# A nanobody against a Bet v I/Major latex protein domain

The binder covers a helix and a neighbouring strand on a Bet v I/Major latex protein domain-containing protein from Rhamnella rubrinervis. The helix offers a small hydrophobic patch among charged and polar side chains, while the strand offers backbone for hydrogen bonding. All structures and outcomes here are computed, not measured, and real binding may differ.

Target sequence: MGVSTYEYDVPTKVSPDKLFRGLVLNSSAVFPEVYPQVYKKLENISGDGGPGTIKKAHLAGGHQVNHIEELDTDKLEFGYTIVEGDVLQSGVEKIYNHIKIVEGPDGGSVIKNTAKYFTEDGLEFKEDETRNYAIASTDKYTGLYKAVENYLLENPHLYN

Starting nanobody: QVQLVESGGGLVQPGGSLRLSCAASGFTFDDDYMTWVRQAPGKGPEWIATILPSGAMVYDDSTKGRFTISRDNAKNTLYLQMTSLKPEDTALYYCAKSSKPSFGSGRIKYDYRGPGTQVTVSS

Numbering is sequential along each chain, not by an antibody scheme. Each mutant is built on the parent, the best design so far, and compared with it.

## K100R and I108T

In binder CDR3, Lys100 grazes target Asp139, and Ile108 rests against target Arg131 and Asn132. With both swaps, predicted affinity rises, and this mutant becomes the parent.

Arg100 makes no steady contact, but Thr108 hydrogen bonds to target Arg131, and binder Met57 gains a backbone bond with target Asp9. A hydroxyl plausibly suits this polar stretch of helix, though neither swap is tested alone.

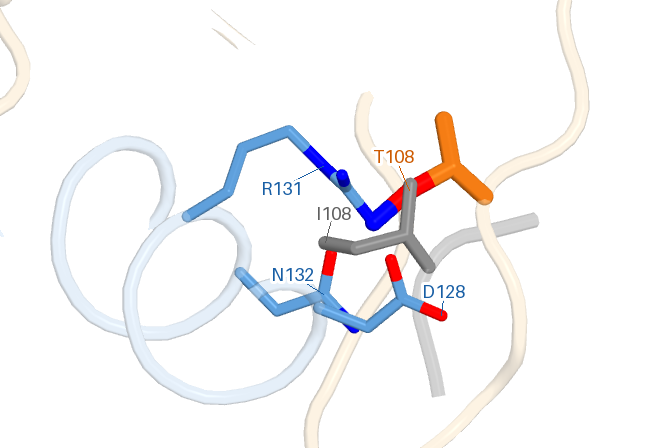
I108T beside target Asp128, Arg131 and Asn132, with the old side chain gray, the new orange and target residues blue. Each close-up shows one of several predicted models, with close polar atoms joined by dashes; the text goes by what most predictions agree on, which may be fewer bonds.

## Y33F and T108P

Binder Tyr33, in CDR1, lies against target Ile135 and hydrogen bonds to Asp139; binder Thr108 bonds to target Arg131. The mutant is predicted to bind less strongly than the parent, which stays.

Phe33 keeps the packing and Pro108 meets target Asn132, but both hydrogen bonds disappear. Either missing hydroxyl could be responsible.

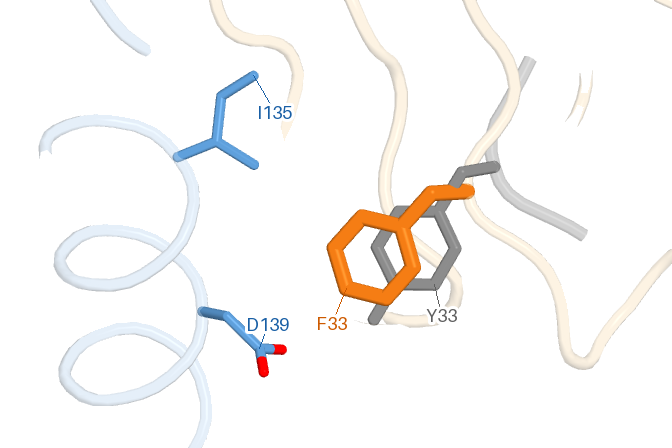
Y33F beside target Ile135 and Asp139.

## Y33S

This swap replaces only binder Tyr33, the partner of target Ile135 and Asp139. Set against the parent, the computed result is far worse, so tyrosine stays.

Ser33 holds no steady contact. Its hydroxyl probably cannot reach the aspartate, and no ring remains to cover the isoleucine.

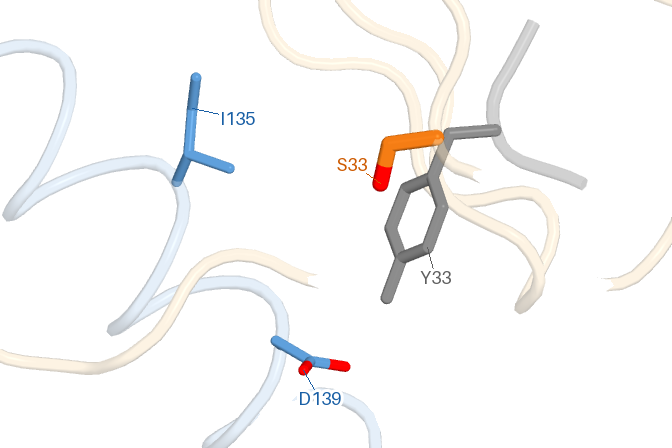
Y33S beside target Ile135 and Asp139.

## R107T

Binder Arg107, in CDR3, only brushes target Asp128. With threonine, the predicted strength of binding shrinks, and arginine is retained.

Thr107 has no steady partner, and the contacts explain little. Longer-range attraction to this acidic end of the helix may be lost.

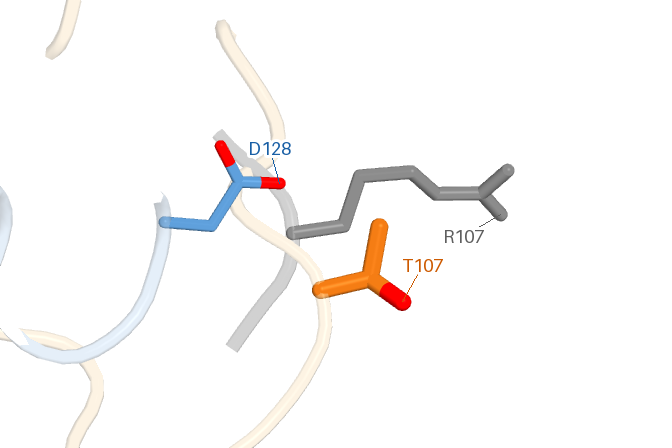
R107T near target Asp128.

## T50W and V58L

In binder CDR2, Thr50 touches target Ile135, and Val58 sits against target Tyr8, Ala134 and Thr138. Predicted affinity falls sharply, and both swaps are dropped.

The mutant cannot be placed reliably on the target. Both side chains grow, so crowding is a reasonable guess.

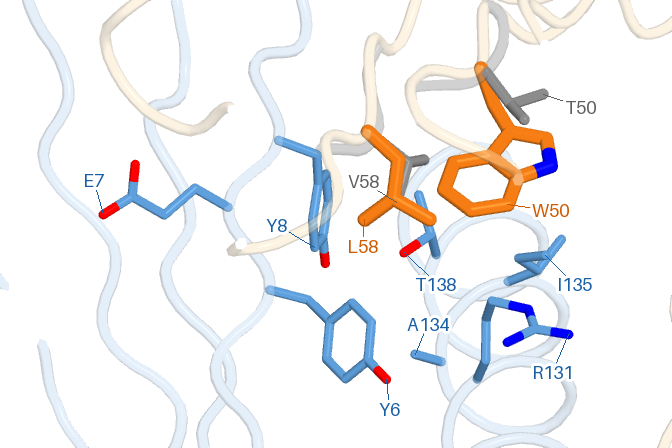
T50W and V58L among target Tyr6, Tyr8, Ala134, Ile135 and Thr138.

## S102F and G106D

In binder CDR3, Ser102 skims target Asn132, to which Gly106 makes a backbone hydrogen bond. This mutant is expected to bind far less strongly, and the parent stands.

No trustworthy arrangement of the complex emerges. Added bulk, lost glycine flexibility or a new negative charge near acidic target residues could each contribute.

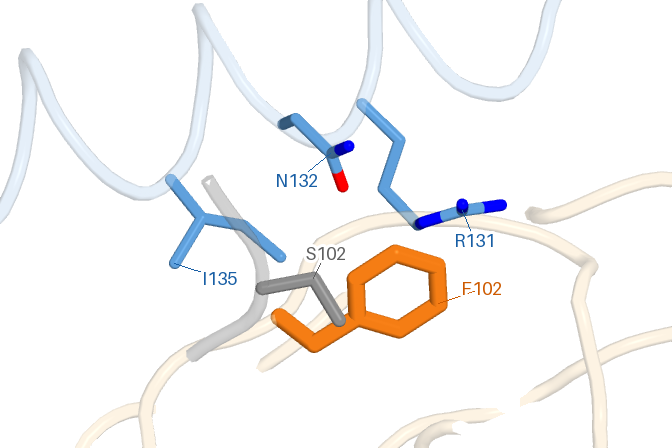
S102F laid onto the parent's pose, near target Arg131, Asn132 and Ile135.

## Y33G and R107K

Binder Tyr33 engages target Ile135 and Asp139, while binder Arg107 just reaches target Asp128. The prediction is far worse than for the parent, so neither swap is kept.

The binder's placement is uncertain. Losing the tyrosine is a likely cause, given Y33S, but the lysine's share is unknown.

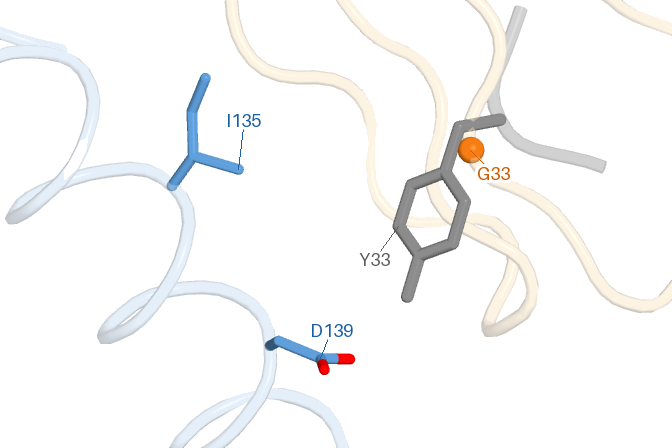
Y33G beside target Ile135 and Asp139.

## M57L and R107H

Binder Met57, in CDR2, touches target Asp9 and pairs with its backbone; binder Arg107 grazes target Asp128. Modelled binding strength shrinks greatly, leaving the parent unchanged.

There is no dependable structure to interpret. Leucine branching might disturb the strand pairing, and histidine largely gives up arginine's charge.

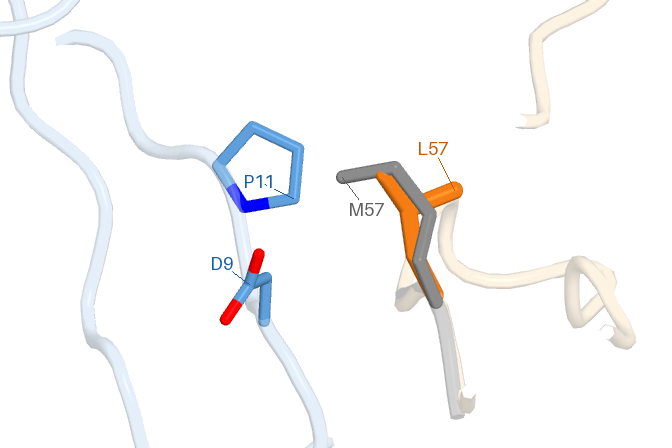
M57L beside target Asp9 and Pro11.

## Y59K

Binder Tyr59, in CDR2, pairs backbone to backbone with target Glu7. With lysine, predicted affinity rises, giving a new parent.

Lys59 keeps that bond and adds packing and a salt bridge with the same glutamate. Binder Trp47 and Asp60 now touch target Tyr6, although some other contacts lapse. Matching the acidic strand with a positive charge probably helps.

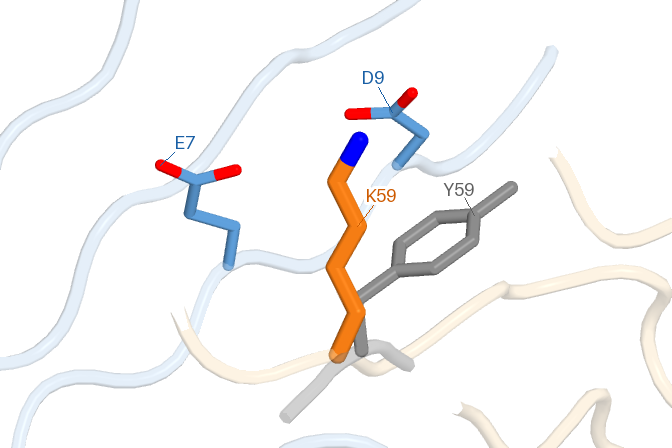
Y59K beside target Glu7 and Asp9.

## S102G and S105R

In binder CDR3, Ser102 lightly touches target Asn132, and Ser105 just reaches target Glu129. The mutant is predicted to bind more strongly than the parent, and both swaps carry forward.

Gly102 remains marginal, while Arg105 lies against target Glu129 and binder Thr108 gains contact with target Asp128. The binder loses its Lys59 salt bridge and Met57 backbone bond. Arginine may suit the acidic surface, and glycine may let the loop settle, but their effects are not separated.

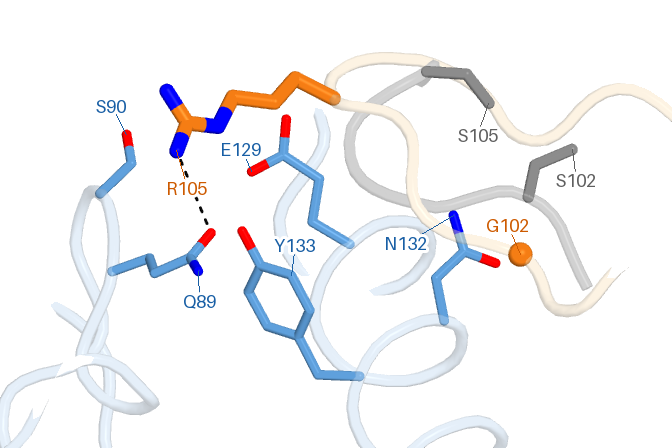
S102G and S105R near target Glu129, Asn132 and Tyr133.

## V58H and K59F

Binder Val58 now rests on target Ile135 and Thr138, and binder Lys59 pairs with target Glu7. Computed affinity falls steeply, so the parent remains.

The complex is too uncertain for contacts to be read. Histidine may be too large or polar for valine's niche, and phenylalanine removes a positive charge beside the acidic strand.

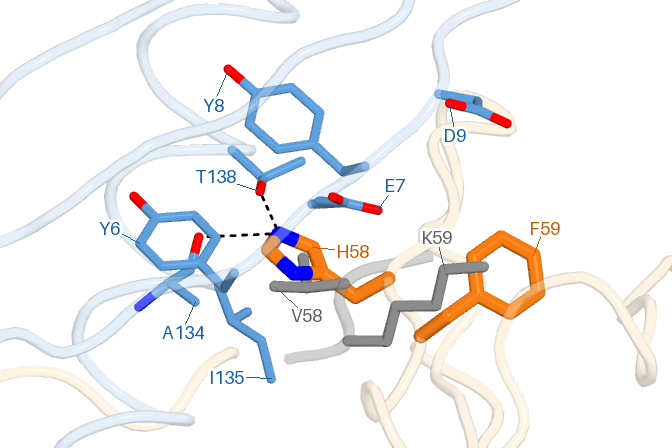
V58H and K59F near target Glu7, Tyr8, Ile135 and Thr138.

## R105Y

Binder Arg105 leans on target Glu129. The tyrosine mutant is expected to bind far less strongly than the parent and is set aside.

Tyr105 makes a backbone hydrogen bond to target Asn132, but binder Gly106 and Thr108 lose theirs to target Glu129 and Asp128. This suggests that arginine helps hold the whole loop against the acidic residues.

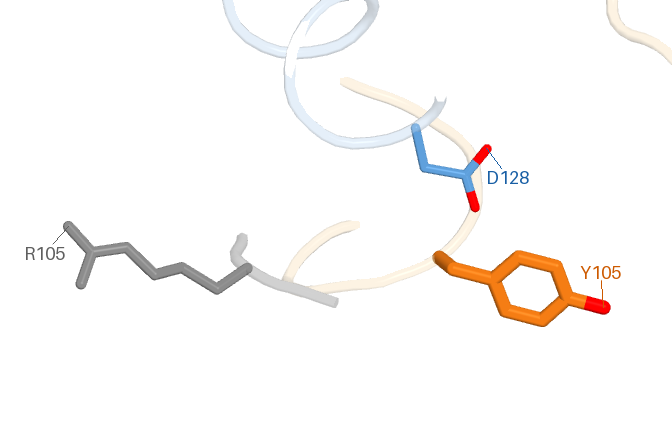
R105Y with target Asp128, the parent binder laid onto the mutant's pose.

## R105S and T108L

Binder Arg105 contacts target Glu129, while binder Thr108 hydrogen bonds to target Asp128, Arg131 and Asn132. Against the parent, the modelled outcome is far worse, and neither swap survives.

Ser105 has no steady contact, and Leu108 only brushes target Asn132. Dismantling this polar network probably explains the loss, though the blame cannot be divided.

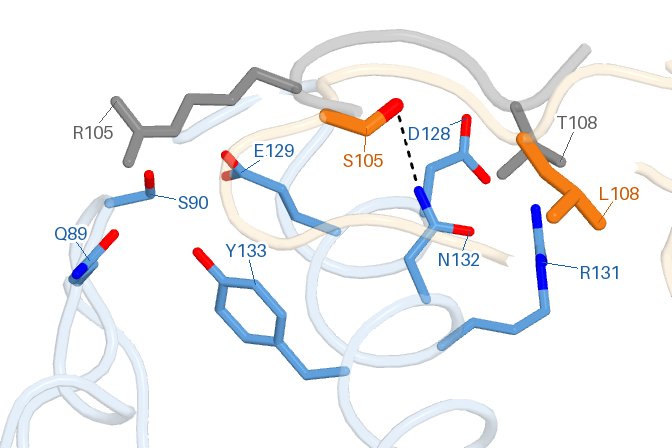
R105S and T108L near target Asp128, Glu129, Arg131 and Asn132.

## G104S

Binder Gly104, in CDR3, scarcely meets target Glu129. With serine, predicted binding strength shrinks greatly, so glycine stays.

Ser104 finds no steady partner, and binder Leu52, Arg107 and Thr108 each lose an interaction. The loop may need a backbone shape that glycine adopts more easily.

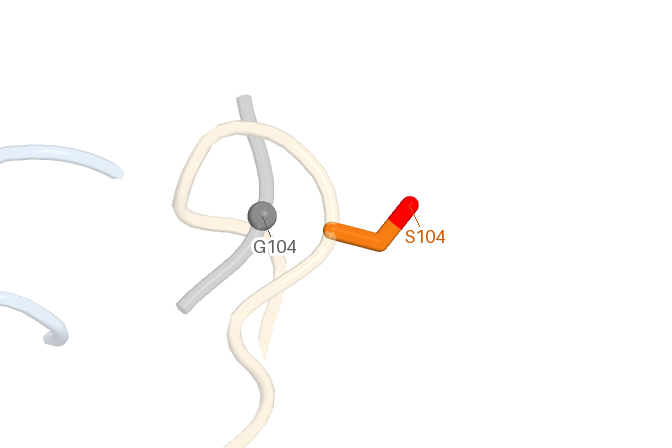
G104S, with no target residue close enough to be drawn.

## G104H and R107Y

Binder Gly104 skims target Glu129, and binder Arg107 now lies against target Phe125. Predicted affinity falls far below the parent's, and the swaps are discarded.

His104 makes no steady contact, Tyr107 touches target Asp128, and binder Thr50 and Leu52 leave target Ile135. Losing glycine may again distort the loop, although losing arginine could also matter.

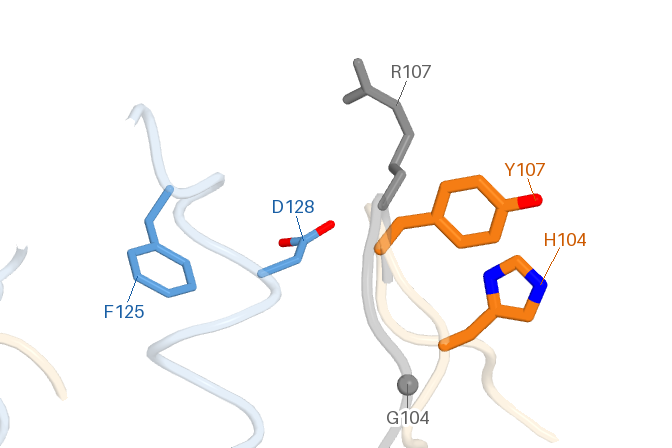
G104H and R107Y with target Phe125 and Asp128.

## The design with K100R, I108T, Y59K, S102G and S105R

The best design carries these five swaps. It is predicted to bind far better than the starting nanobody, with moderate confidence in the modelled interface.

Final nanobody: QVQLVESGGGLVQPGGSLRLSCAASGFTFDDDYMTWVRQAPGKGPEWIATILPSGAMVKDDSTKGRFTISRDNAKNTLYLQMTSLKPEDTALYYCAKSSRPGFGRGRTKYDYRGPGTQVTVSS

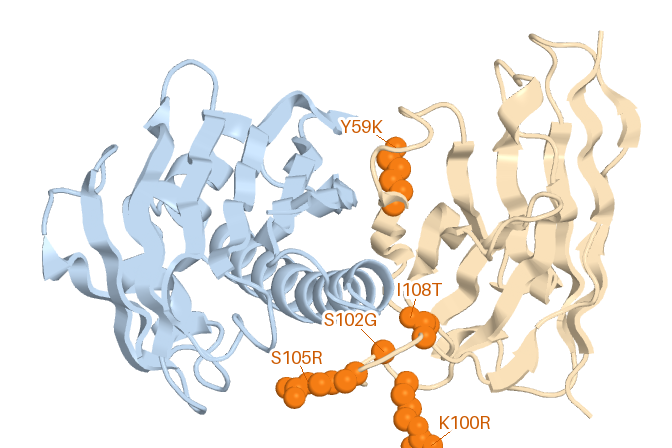
The final complex, target pale blue and binder pale orange, with side chains that differ from the start as orange spheres.

## What this target wants

The predictions favor covering target Ile135 with binder Tyr33, Thr50, Leu52 and Val58. Tyrosine supplies both a ring for packing and a hydroxyl for target Asp139. Along the strand, they favor binder Lys59 beside target Glu7, where backbone pairing persists even though the salt bridge does not. Binder Trp47 spans target Tyr6 and Arg131.

At the helix's polar end, the favored CDR3 has Thr108 for hydrogen bonding, Arg105 and Arg107 for positive charge and packing, and Gly104, probably for shape. The predictions argue against shrinking binder Tyr33, replacing either of those arginines or giving position 104 a side chain. Less certainly, because the swaps come in pairs, they also discourage extra bulk at binder positions 50, 58 and 102, an acid at 106 and a nonpolar residue at 108.